Interviewer: The target is a DUF5666 domain-containing protein from Comamonadaceae.

Target sequence: MTTSTMQKIRIAALASAVAIAGSAFAETMKGRVDAVNSAANTVQLNGITFQATGSTTFNGIAGLDTLKQGDRITIEFNRDGTRYLVTAISAN

Starting minibinder: SYHQRRIDAIKARFDAIPGVSPNNREDYFENHEDIEASLAAGRPDKEAIYFLSDFVTYLEKLAAAS

Computed backbone of the complex, before any changes:
Amino acid sequence: MTTSTMQKIRIAALASAVAIAGSAFAETMKGRVDAVNSAANTVQLNGITFQATGSTTFNGIAGLDTLKQGDRITIEFNRDGTRYLVTAISAN
Amino acid sequence: SYHQRRIDAIKARFDAIPGVSPNNREDYFENHEDIEASLAAGRPDKEAIYFLSDFVTYLEKLAAAS
């Protein structure tokens, strides 16, 4: 049970931080947009490239192509080997 | 603890970088503080620790190129 919908462990936030077997919690961070590559479906935040996918959710943002250099956003992500995979992007 | 040692090692690397811009310093500490808070709450944010390490690597490269 979480008392905060922001973290967590929320993810907690989601309904849920109720453990369902196989649930994965995406980790969150706050990033500053350096660049967006709509053709590759990537965004560079703080010098690090994050890959969006067809499963990436957008909250308060219409899509990657609406982000501008210098925007601060909150992302949830997982790593796949050395790649950063975005699961959610939220307006800050 | 193991996660605290990782965070401390990253901070030592950050402290050694000359000429970090005000924006990059702000971004480092905002994420560092969030990671510390998660750890103190018993929920280590392991992926964010990897990000912070990679961000410091990026800052090290910027300093070396300047």

Designer: All structures and binding effects discussed here are computed, not measured.

Interviewer: How does the first step, Asp45Thr/Glu47Asp/Phe51Arg/Asp54Ile, fare?

Designer: The binder's loop residue Asp45 lies against target Glu27. In helix 3, Glu47 touches target Glu27, Phe77 and Arg79, Phe51 covers a patch around target Met29 and Ile48, and Asp54 hydrogen-bonds to target Tyr84. The variant ranks worse. Asp47 and Arg51 form salt bridges, but the binder shifts and the hydrogen bond from position 54 disappears, which may outweigh them.

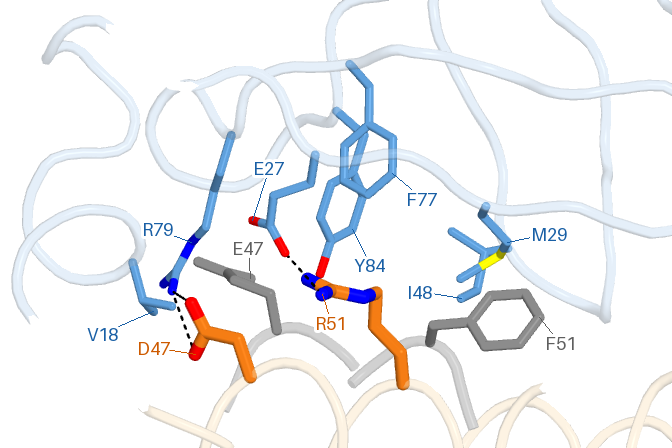
Phe51Arg/Glu47Asp, with old side chains gray, new ones orange, and target residues including Glu27, Met29 and Arg79 blue. In every panel, a dashed line is a polar contact in that particular model; the description keeps to bonds found in a majority of the models.

Interviewer: What about Asn23Gln/Phe55Tyr/Tyr58His?

Designer: Asn23, in helix 2, leans on target Arg32, while Phe55 and Tyr58, in helix 3, meet the target loop at Asn46. The predicted loss is large. No reliable binding arrangement emerges, so contacts cannot explain it.

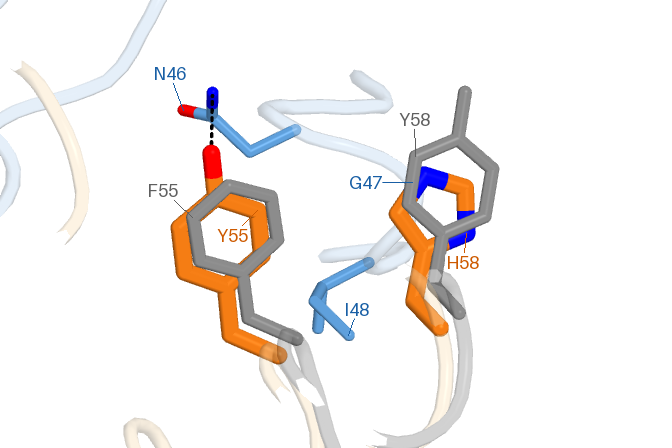
Tyr58His/Phe55Tyr beside target Asn46, Gly47 and Ile48.

Interviewer: And Tyr50Asn/Asp54Glu/Tyr58Phe, all in helix 3?

Designer: Tyr50 rests on target Arg79, Asp54 on target Ile48 and Tyr84, and Tyr58 on target Asn46 and Gly47. This ranks far worse, with no dependable placement. Two substitutions look conservative, but their effects cannot be separated from the third.

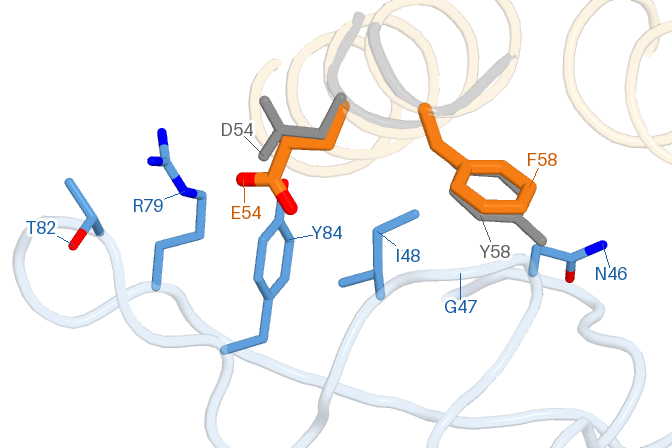
Tyr58Phe/Asp54Glu overlaid on the earlier pose, near target Asn46, Ile48 and Tyr84.

Interviewer: What happens with Asp27Tyr/Lys46Asn/Glu47Ile/Tyr50Gln?

Designer: Binder Asp27, in helix 2, forms salt bridges with target Arg32 and Arg72. Lys46 grazes target Glu27, and Glu47 and Tyr50 touch target Arg79. The set is computed to be strongly unfavorable, leaving the complex uncertain. Removing an acid from between two arginines may contribute.

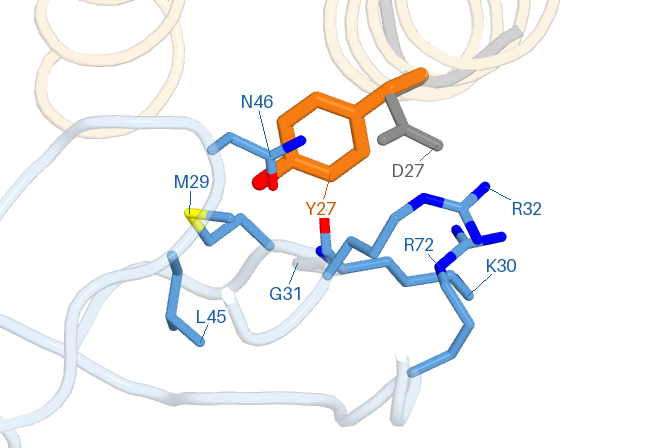
Asp27Tyr overlaid on the earlier pose, near target Arg32, Asn46 and Arg72.

Interviewer: How about Asp27Gln/Asp45Asn/Glu47Tyr?

Designer: That replaces the acid facing those arginines and both acids beside target Glu27. It is expected to reduce affinity. Asn45 and Tyr47 gain backbone hydrogen bonds to Glu27, and Gln27 hydrogen-bonds to target Arg72, but binder positions 23, 26 and 27 all let go of target Arg32. The cost along helix 2 probably exceeds any benefit elsewhere.

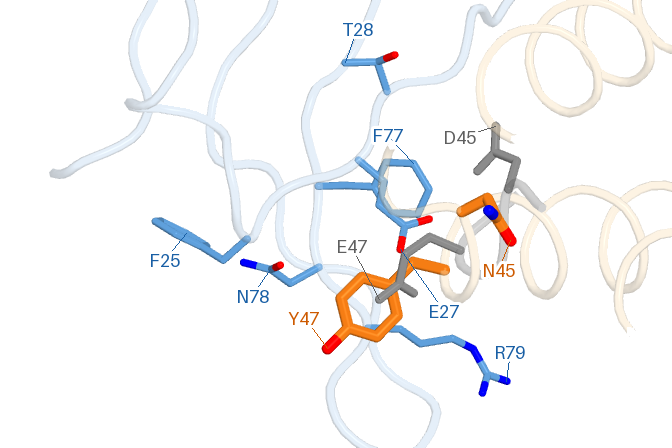
Glu47Tyr/Asp45Asn beside target Glu27, Phe77 and Arg79.

Interviewer: And Asn23Asp/Asp27Asn/Asp34Ser/Ser66Gln?

Designer: Asn23 and Asp27 contact target Arg32, and Asp34, also in helix 2, pairs with target Lys30. The terminal Ser66 has no lasting partner. The result is a large predicted loss without a trustworthy structure, perhaps because two salt-bridging acids go at once. The start remains the running best.

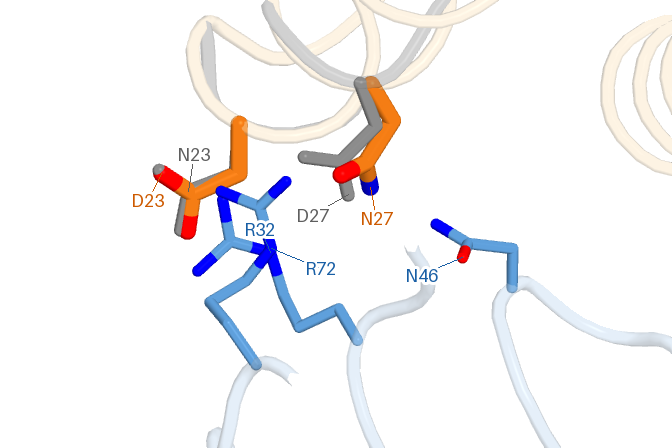
Asp27Asn/Asn23Asp overlaid on the earlier pose, near target Arg32, Asn46 and Arg72.

Interviewer: What does Glu47Asn do alone?

Designer: Glu47 sits against target Glu27, Phe77 and Arg79. The substitution ranks better and joins the running best. Asn47 hydrogen-bonds to Glu27 and to the backbone of Phe77. An amide can donate hydrogen bonds where a carboxylate cannot, and it probably suits the neighboring target acid better.

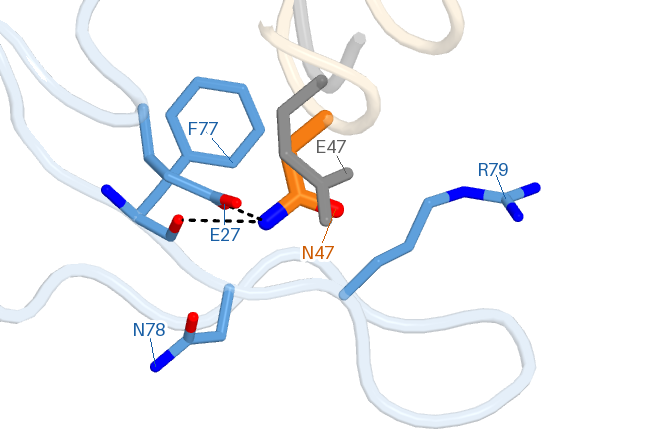
Glu47Asn among target Glu27, Phe77, Asn78 and Arg79.

Interviewer: With Asn47 carried forward, what about Tyr58Thr?

Designer: The Tyr58 ring lies over target Asn46 and Gly47. Replacing it is computed to be unfavorable. Threonine hardly reaches either residue, suggesting that this loop needs a large side chain to cover it.

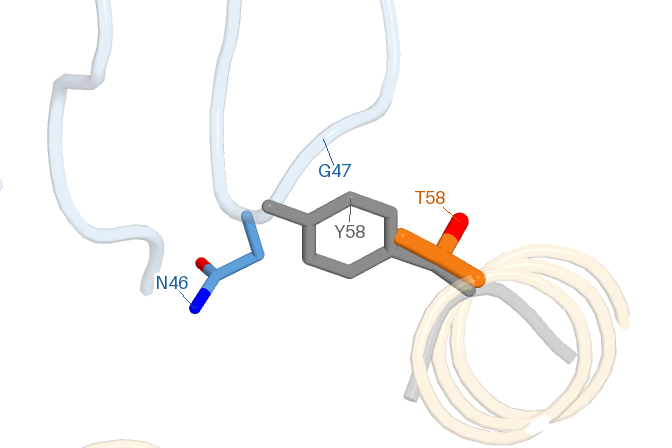
Tyr58Thr beside target Asn46 and Gly47.

Interviewer: And Asp54Ile by itself?

Designer: Asp54 touches target Ile48 and hydrogen-bonds to target Tyr84. This ranks far worse, and the binder cannot be placed reliably. Isoleucine might seem a natural partner for Ile48, but its side chain cannot hydrogen-bond, and that interaction likely matters more.

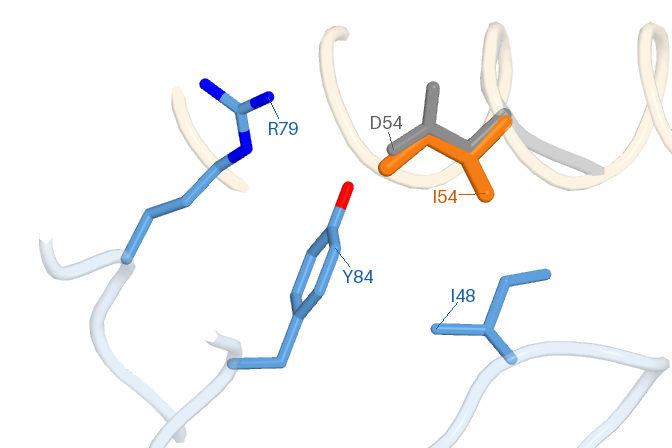
Asp54Ile overlaid on the earlier pose, near target Ile48, Arg79 and Tyr84.

Interviewer: How does Glu30Arg compare?

Designer: Binder Glu30, in helix 2, lies along target Lys30 and forms a salt bridge with target Arg72. The reversal is expected to reduce affinity sharply. Arg30 puts a positive charge next to Arg72, so attraction presumably turns into repulsion.

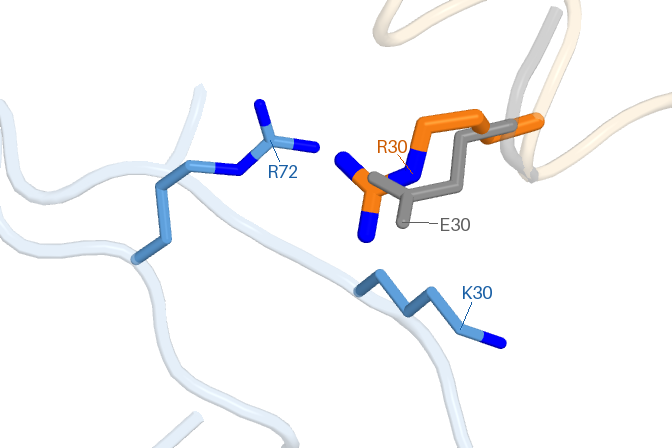
Glu30Arg beside target Lys30 and Arg72.

Interviewer: What about Asn23Asp/Asn47Gln/Tyr50Arg/Leu59Ala?

Designer: Asn23 meets target Arg32, Asn47 bonds to target Glu27 and Phe77, and Tyr50 rests on target Arg79. Leu59, in helix 3, makes no consistent target contact. There is a large predicted loss and no settled arrangement. Arg50 could repel Arg79, though this step does not isolate it.

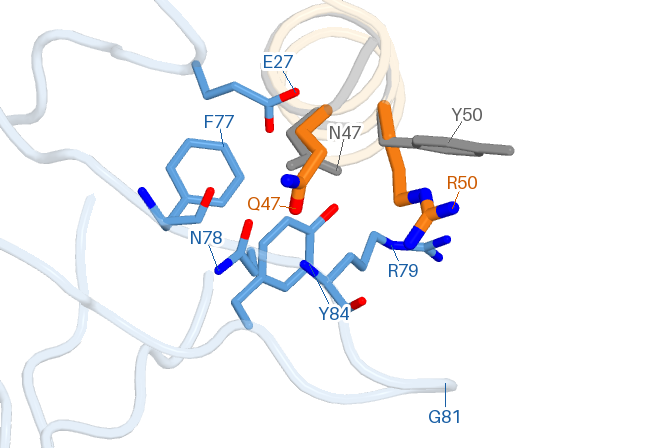
Asn47Gln/Tyr50Arg overlaid on the earlier pose, near target Glu27, Phe77 and Arg79.

Interviewer: And Glu30Tyr/Asn47Ser/Phe51Leu?

Designer: Glu30 pairs with target Arg72, Asn47 bonds to target Glu27, and Phe51 nestles against target Met29, Asn46, Ile48 and Phe50. The combination ranks far worse, with its contacts uncertain. Losing the acid at position 30 is a plausible cause, in keeping with Glu30Arg.

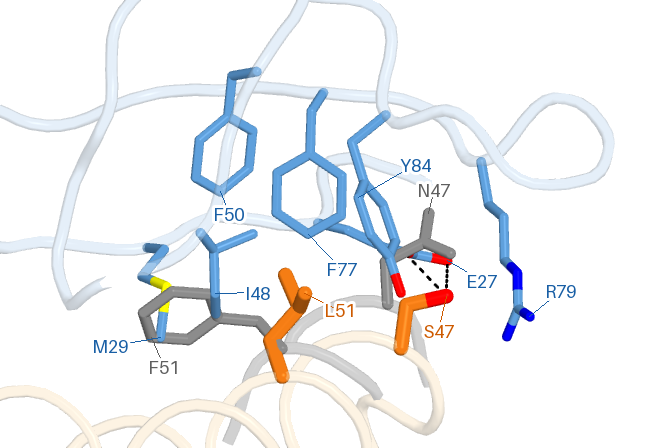
Phe51Leu/Asn47Ser near target Glu27, Met29, Ile48 and Phe77.

Interviewer: What comes of Asn23Asp/Asp27Glu/Asp45Val/Tyr50Asp?

Designer: Asn23 and Asp27 engage target Arg32, Asp45 sits by target Glu27, and Tyr50 touches target Arg79. This step is computed to be strongly unfavorable. Asp50 gains a salt bridge to Arg79 and Val45 removes a like-charge pairing, but the binder's new Glu27 pairs with target Arg72 instead of Arg32. The longer acid may fit poorly, although the contacts do not clearly explain so large a drop.

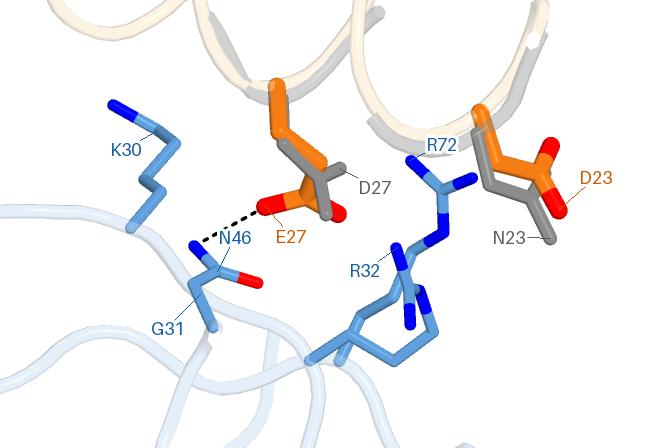
Asp27Glu/Asn23Asp beside target Gly31, Arg32, Asn46 and Arg72.

Interviewer: How about Asp34Gln/Ser38Arg/Asp45Asn/Asp54Leu?

Designer: Asp34 pairs with target Lys30, Asp45 neighbors target Glu27, and Asp54 bonds to target Tyr84. Ser38, in helix 2, has no regular partner. The predicted loss is large, and no convincing complex forms. Leu54 may share the problem of Ile54, and losing the charge opposite Lys30 could add to it.

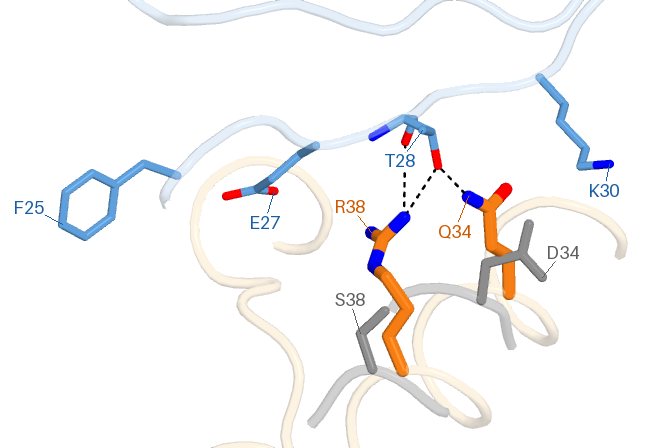
Asp34Gln/Ser38Arg near target Phe25, Glu27, Thr28 and Lys30.

Interviewer: And Tyr2Glu/Asn23Asp/Asp45Val?

Designer: Tyr2, in helix 1, has no stable target contact. Asn23 touches target Arg32, and Asp45 presses its negative charge near target Glu27. The variant ranks far better, so all three substitutions join Asn47 in the running best.

Glu2 stays out of contact, Asp23 still touches Arg32, and Val45 only brushes Glu27. However, binder Pro44 now rests on Glu27, and Lys46 and Asn47 make backbone hydrogen bonds to it. Relieving repulsion plausibly lets the start of helix 3 settle there. No single substitution can take the credit, and Asp23 and Val45 also appear together in an earlier losing combination.

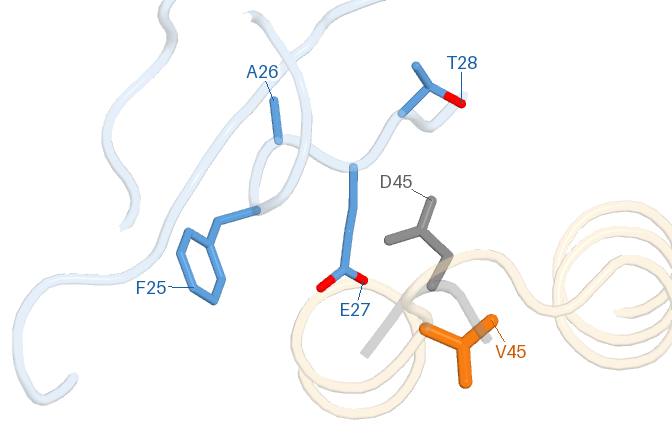
Asp45Val beside target Phe25, Ala26, Glu27 and Thr28.

Interviewer: From there, what does Asp23Asn/Asn47Met/Tyr50Asp/Phe51Ala do?

Designer: Asp23 touches target Arg32, Asn47 lies against target Glu27, Phe77 and Arg79, Tyr50 also meets Arg79, and Phe51 covers the patch around target Met29 and Ile48. The set is expected to enhance affinity and becomes the running best.

The restored Asn23 hydrogen-bonds to Arg32, Met47 extends to target Asn78, Asp50 forms a salt bridge with Arg79, and Ala51 fits against target Met29, Phe77 and Tyr84. Binder Asp27 loses its bonds to target Asn46 and Arg72. Better packing and charge matching along helix 3 may compensate, but the gain belongs to the group.

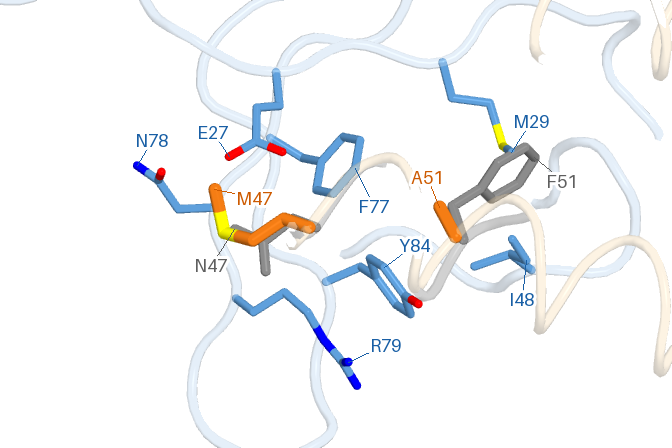
Phe51Ala/Asn47Met among target Glu27, Met29, Phe77, Asn78 and Tyr84.

Interviewer: What about Asp54Tyr?

Designer: Asp54 still touches target Ile48 and bonds to target Tyr84. This substitution ranks worse and is not kept. Tyr54 reaches target Gly47 and Ile48 but gives up that bond. Binder Asp50 and Ala51 also lose their backbone hydrogen bonds to Tyr84, and the salt bridge to target Arg79 breaks. The small acid appears to hold this stretch in place.

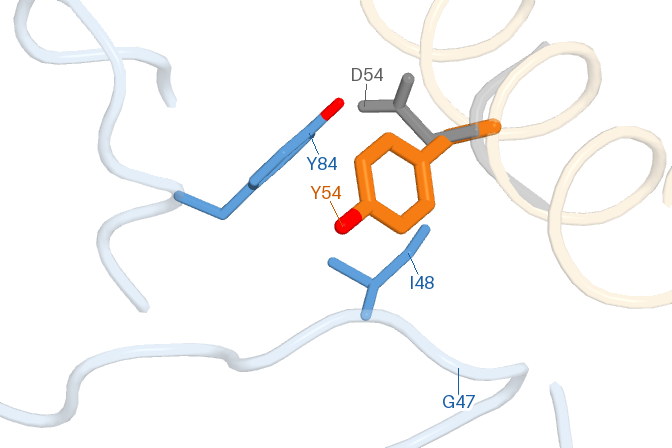
Asp54Tyr beside target Gly47, Ile48 and Tyr84.

Interviewer: Which design is best overall?

Designer: The one carrying Tyr2Glu/Asp45Val/Glu47Met/Tyr50Asp/Phe51Ala relative to the start. It ranks far better than the starting design, and its interface is predicted with confidence.

Its sequence: SEHQRRIDAIKARFDAIPGVSPNNREDYFENHEDIEASLAAGRPVKMAIDALSDFVTYLEKLAAAS

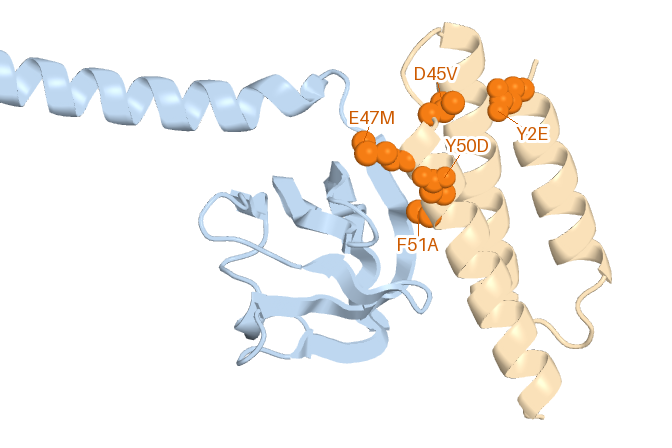
The whole final complex, with the target pale blue, the binder pale orange, and side chains that differ from the start as orange spheres.

Interviewer: So what does this target want from a binder?

Designer: The predictions favor an acidic face on helix 2. Binder Glu26 and Asp27 meet target Arg32, supported by hydrogen bonds from Asn23, while binder Glu30 and Asp34 pair with target Arg72 and Lys30, respectively.

Near target Glu27 they favor uncharged side chains, such as valine at binder position 45 and asparagine or methionine at 47, with the backbone at the start of helix 3 supplying hydrogen bonds. Binder Asp50 opposite target Arg79 and a small Ala51 against target Met29 are favored in combination with Met47 and Asn23. Further along, the binder does best keeping Asp54 for target Tyr84, and the aromatic Phe55 and Tyr58 over the target's Asn46 loop.

The clearest things to avoid are a positive charge at binder position 30, a hydrophobic or aromatic replacement at 54, and a small side chain at 58. Every variant altering binder Asp27 or Asp34 also brings a predicted loss, though always alongside other substitutions.